Interviewer: Which surface of the target does this nanobody cover? The target is thioredoxin 1 from Pseudomonadota: MAEIISLGTDNFSRVVNHGLDEAVIYFFASWCRPCRTMRPVFDELVLRGLPSGVSFGIVDIGQAPTIAQTYGIRSVPSVGIFRQGKLLAVVPGEVSIDEVLSRVQRALGPQFL

The starting binder is: QVQLVESGGGLVQAGGSLRLSCAASGFTSSIAGSHWYRQAPGKEREWVAAIDFVTDKKHYADSVKGRFTISRDNAKNTVYLQMNSLKPEDTAVYYCNVWRRYTSNQYREYWGQGTQVTVSS

Designer: Mostly loops, around the target's W31, I61 and R74 to V76, with helical P34 and P65 alongside. Numbering is sequential along each chain. All the structures and outcomes here are model predictions, not measurements.

Interviewer: We compare each variant with the template, the best design so far. Suppose it carries V to A at position 54 and W to D at 99. V54 touches target W31, while W99 contacts target W31, I61 and R74 to V76. What happens to binding?

Designer: Predicted binding falls sharply, with no reliable pose. Trading a buried ring for a charge is probably costly, though the smaller alanine may contribute.

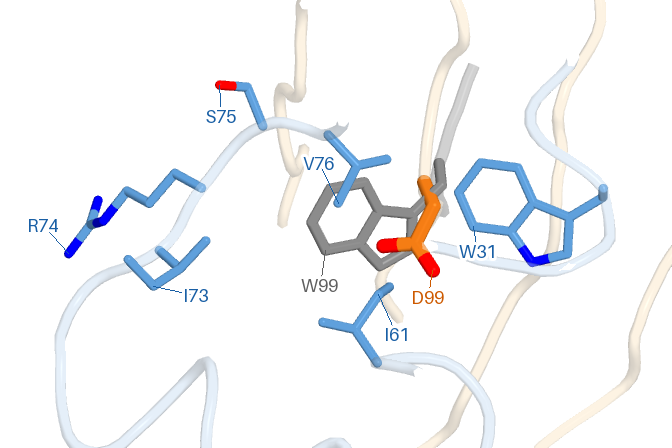
W to D at 99, overlaid on the template pose near W31, I61 and R74 to V76, with the old side chain gray, the new one orange and target residues blue. Each close-up shows one of several predicted models, with close polar atoms joined by dashes; the discussion ignores those that don't recur across predictions.

Interviewer: What happens with T to E at position 55, a CDR2 residue without steady target contact?

Designer: Binding probably stays level. Glutamate also finds no partner, although binder W111 loses contact with target Q69. The template stays.

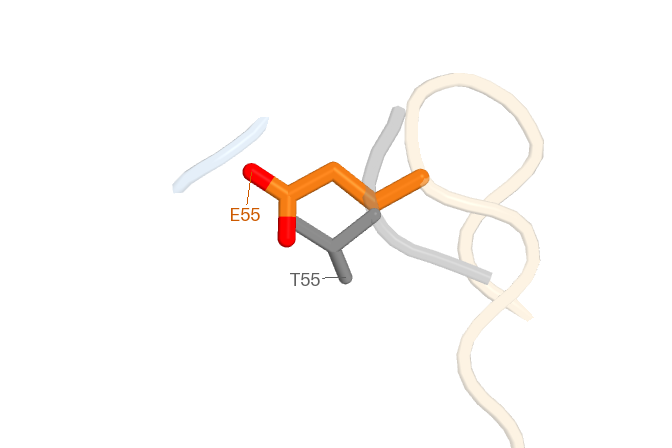
T to E at 55, with no target residue close enough to draw.

Interviewer: Does affinity improve with W to Y at 99 and N to S at 105? Both are in CDR3, with W99 against the target's central loops and N105 against its E94.

Designer: No, predicted affinity drops, and the pose becomes uncertain. Tyrosine may fill the space less well, but the mutations cannot be separated.

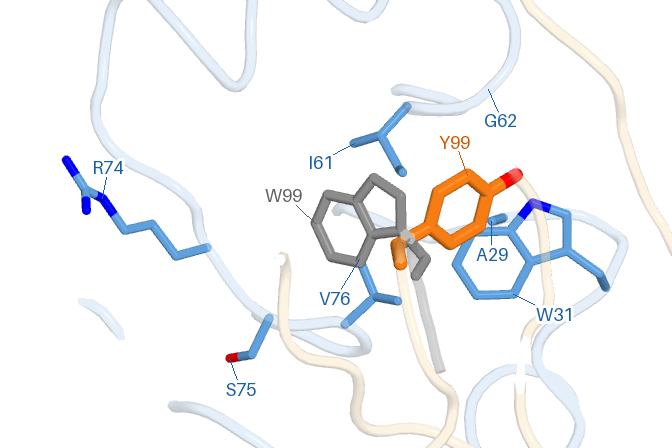
W to Y at 99, overlaid on the template pose near target W31, I61 and V76.

Interviewer: Is H to M at position 59 a gain-of-binding variant? This CDR2 histidine has no consistent target contact.

Designer: Yes, it gains predicted binding and becomes the template. M59 rests against target Q63, and binder Y37 gains a hydrogen bond to the target's P65 backbone. Flexible methionine probably reaches a surface that histidine misses.

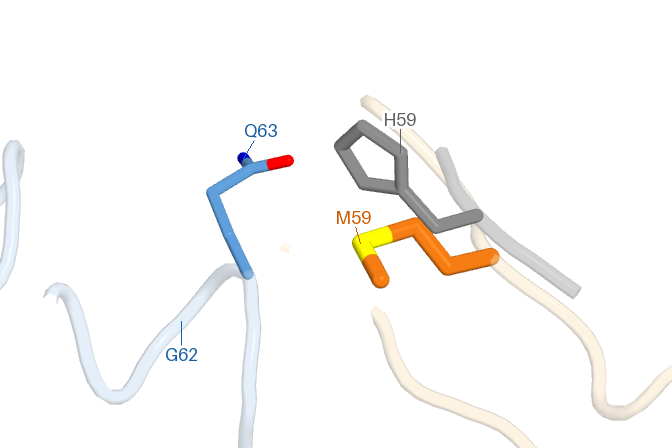
H to M at 59, beside target G62 and Q63.

Interviewer: Is binding preserved, improved or reduced by K to T at 57 with Q to T at 106? K57 grazes target Q63, and Q106 hydrogen-bonds to target S75.

Designer: Reduced, in the prediction. T57 loses contact, and T106 only brushes target P34, V76, P77 and G93. Both threonines may be too short to replace the old interactions.

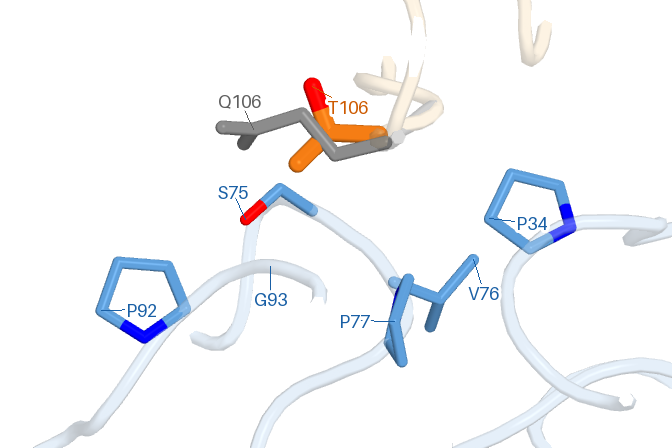
Q to T at 106, near target P34, S75, V76 and P77.

Interviewer: Suppose M becomes Y at position 59, where it lies against target Q63. What happens?

Designer: Predicted binding decreases. Tyrosine hardly reaches Q63, and binder Y37 loses its hydrogen bond. Like histidine, it may be too rigid to settle here.

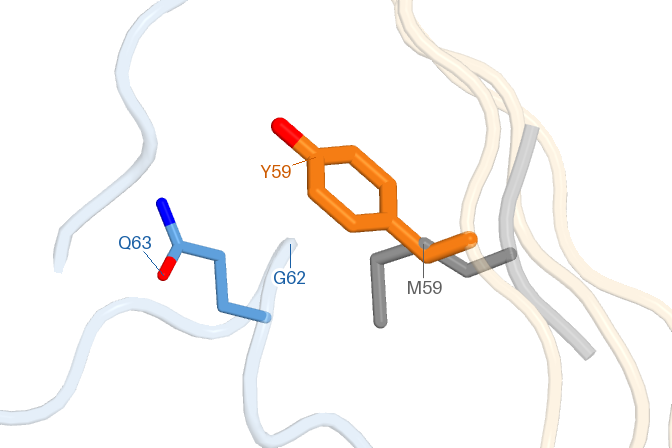
M to Y at 59, beside target G62 and Q63.

Interviewer: What about Y to N at 107 with R to S at 108? Y107 contacts target W31, C32 and P34 and forms a backbone hydrogen bond with V76. R108 skims target R74 and S75.

Designer: Binding probably deteriorates greatly, and no dependable pose emerges. Losing the aromatic surface is a plausible cause, though neither mutation is isolated.

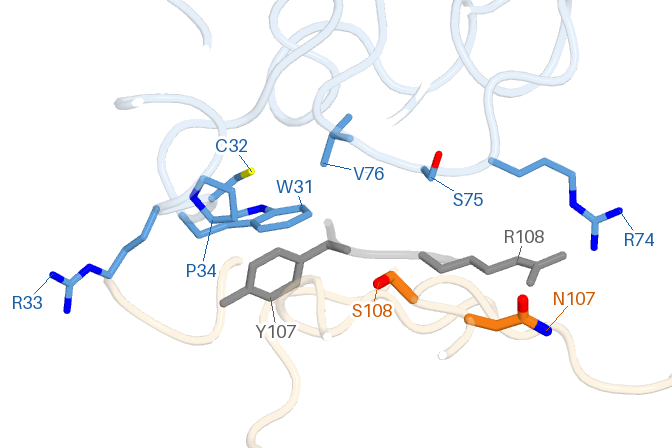
Y to N at 107 and R to S at 108, overlaid on the template pose near target W31, P34 and R74 to V76.

Interviewer: Does Y to W at 107, replacing that same tyrosine, improve affinity?

Designer: Yes, predicted affinity improves, making this the template. The pose shifts: W107 contacts target W31, I61 and R74 to V76, while binder W99 gives up W31 and R74. Binder H35 gains a hydrogen bond to the target's G62 backbone, and Y37 loses its bond to P65. The larger ring probably fills this largely hydrophobic site better.

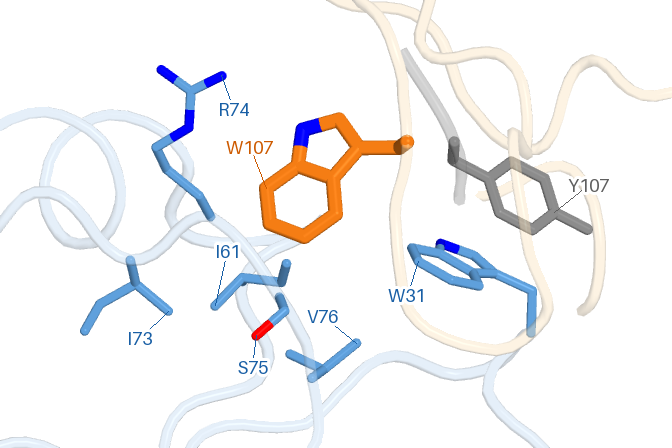
Y to W at 107, with the old binder overlaid on the new pose, near target W31, I61 and R74 to V76.

Interviewer: Is G to M at position 33 a gain-of-binding variant? This CDR1 glycine makes no steady contact.

Designer: No, it loses predicted binding, even though M33 reaches target G62. The contacts don't explain this; perhaps the loop needs glycine's small size or flexibility.

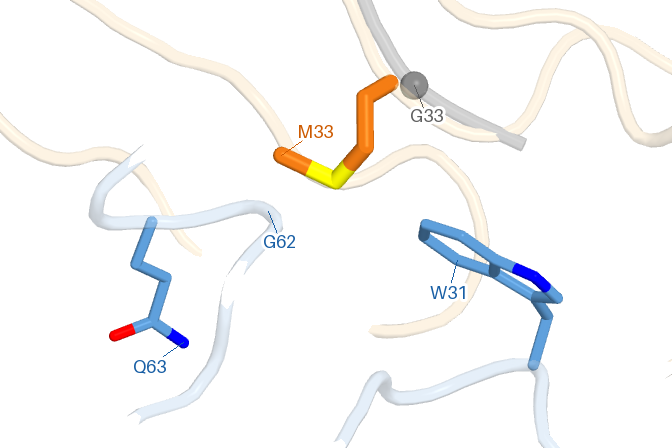
G to M at 33, near target W31, G62 and Q63.

Interviewer: How does binding respond to K to T at 57 alone? In this template, K57 lies against target Q63.

Designer: It is predicted to be greatly reduced, with no trustworthy pose. Lysine's long chain probably supplies reach that short, branched threonine lacks.

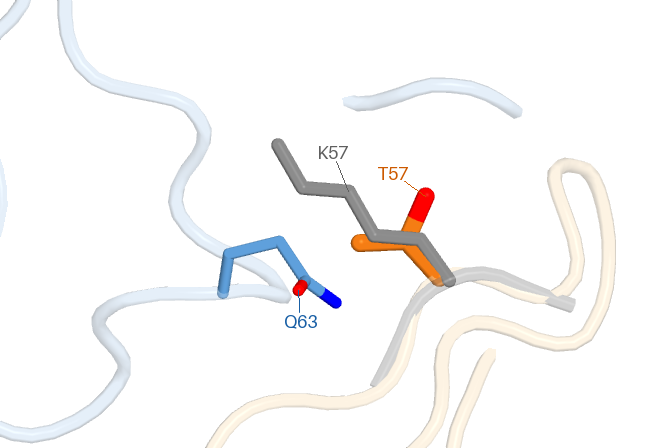
K to T at 57, overlaid on the template pose beside target Q63.

Interviewer: Suppose we combine D to L at 52 with N to D at 105. D52 hydrogen-bonds to target S30 but sits near the like-charged D60. N105 now has a backbone hydrogen bond with target V76. What happens?

Designer: Predicted binding decreases steeply, and the pose is unresolved. Leucine cannot make the bond to S30, and D105 could put a charge beside nonpolar residues. Either might be responsible.

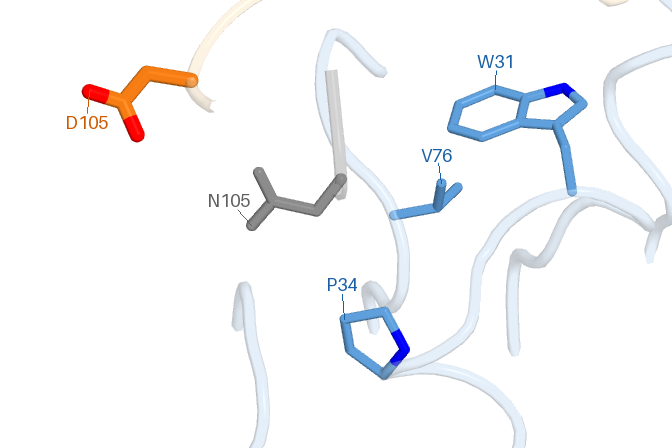
N to D at 105, overlaid on the template pose near target W31, P34 and V76.

Interviewer: What happens with just D to N at 52, the aspartate between target S30 and D60?

Designer: Binding probably deteriorates badly, again without a reliable pose. Asparagine has a similar shape and removes the repulsion, so the carboxylate's hydrogen bonding seems to outweigh that penalty.

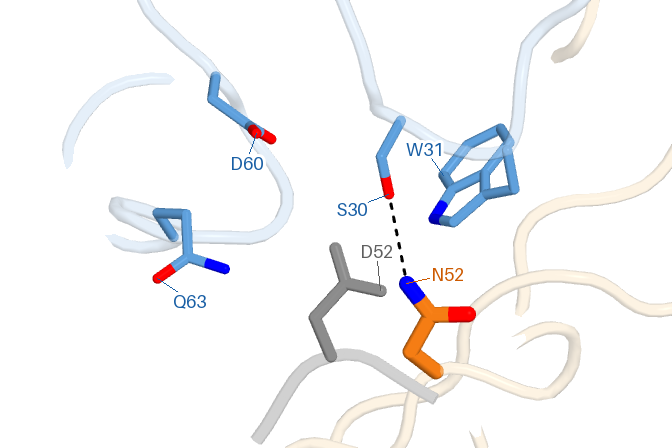
D to N at 52, near target S30, W31, D60 and Q63.

Interviewer: Does affinity improve with A to V at 32 and N to T at 105? A32 touches target W31, and N105 bonds to the target's V76 backbone.

Designer: Yes, predicted affinity improves, and both mutations enter the template. V32 still touches W31. T105 keeps the backbone bond and adds packing against target P34 and V76. Extra methyl groups plausibly suit these nonpolar neighbours, but neither mutation can take sole credit.

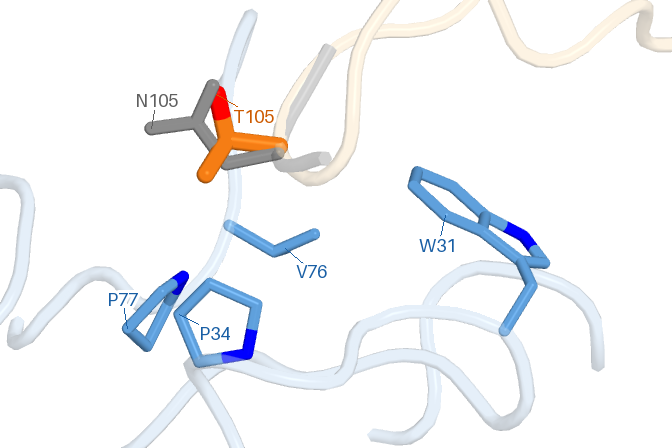
N to T at 105, near target W31, P34, V76 and P77.

Interviewer: On this template, is D to N at 52 a gain-of-binding variant? D52 still bonds to target S30, close to D60.

Designer: No, it loses much of its predicted binding. N52 only grazes target S30, G62 and Q63, and binder H35 loses its bond to G62. Despite new contacts elsewhere, aspartate appears important for positioning the binder.

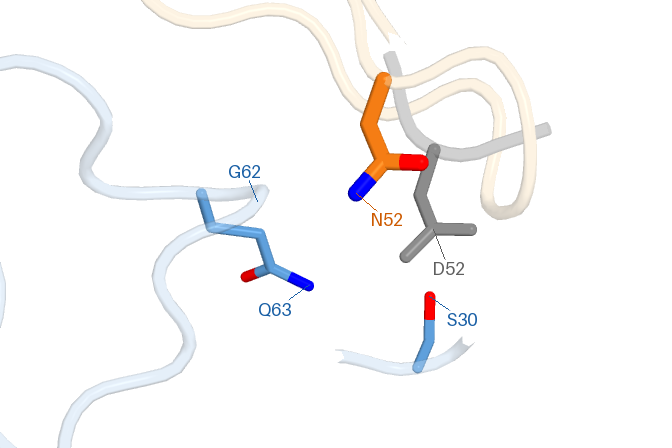
D to N at 52, near target S30, G62 and Q63.

Interviewer: Is binding preserved, improved or reduced by I to S at 51 with R to G at 101? I51 brushes target Q63, and R101 lies against target W31.

Designer: Reduced, according to the model. Neither replacement holds a target contact, and binder S104 leaves target P34. Lost packing or looser loops could explain it.

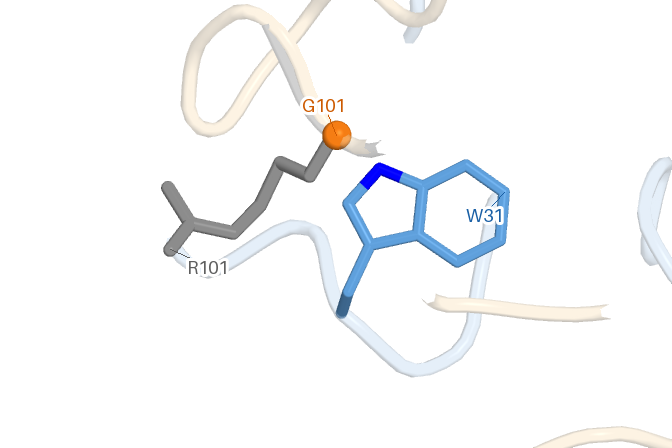
R to G at 101, beside target W31.

Interviewer: Suppose K to T at 57 accompanies S to P at 104. K57 contacts target Q63, and S104 contacts target P34. What happens?

Designer: Predicted binding decreases sharply, and both contacts disappear. Proline may distort CDR3, but T57 alone is already damaging on an earlier template, so proline's share is unclear.

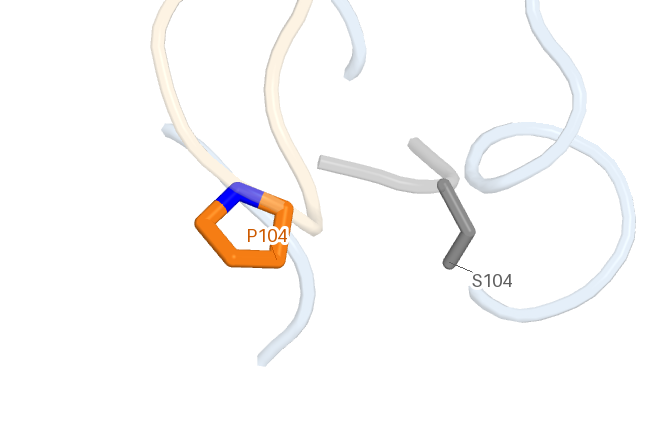
S to P at 104, with the old binder overlaid on the new pose and no target residue close enough to draw.

Interviewer: What happens with W to F at 107, which contacts target W31, I61, R74 and S75?

Designer: Binding probably deteriorates. F107 touches target W31, I61, I73 and R74 and makes a backbone bond with R74, but binder H35 and W99 lose target G62. The smaller ring seems to seat the binder less favorably, as tyrosine may.

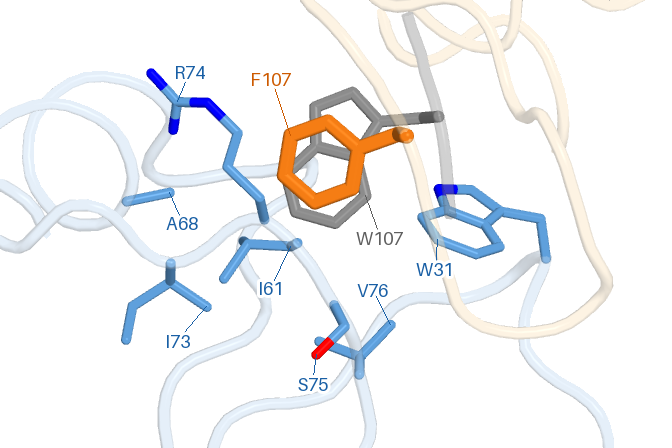
W to F at 107, near target W31, I61 and I73 to V76.

Interviewer: Which design is best overall?

Designer: The template with V32, M59, T105 and W107. It has a confidently modelled interface and far better predicted binding than the start: QVQLVESGGGLVQAGGSLRLSCAASGFTSSIVGSHWYRQAPGKEREWVAAIDFVTDKKMYADSVKGRFTISRDNAKNTVYLQMNSLKPEDTAVYYCNVWRRYTSTQWREYWGQGTQVTVSS

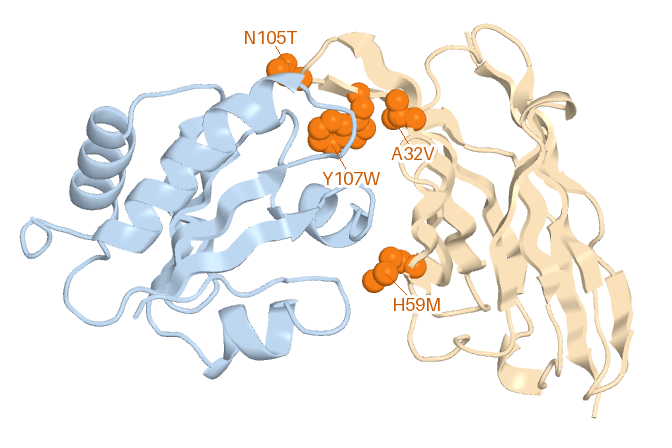
The final complex, with the target pale blue, the binder pale orange and side chains that differ from the start as orange spheres.

Interviewer: What does this target want from a binder?

Designer: The predictions favor tryptophan at binder position 107, against target W31, I61, R74 and S75, with W99 covering I61, G62 and P65. They favor aspartate at 52 for bonding to target S30, and long, flexible K57 and M59 along target Q63. H35 bonds to the target's G62 backbone. V32 and T105, favored as a pair, offer compact packing against target W31, P34 and V76.

They disfavor smaller rings at 107, asparagine at 52, threonine at 57, rings at 59 and methionine at 33. Keeping W99 and R101 looks prudent, though both change only in paired mutations. An added contact or a removed repulsion does not by itself ensure better predicted binding.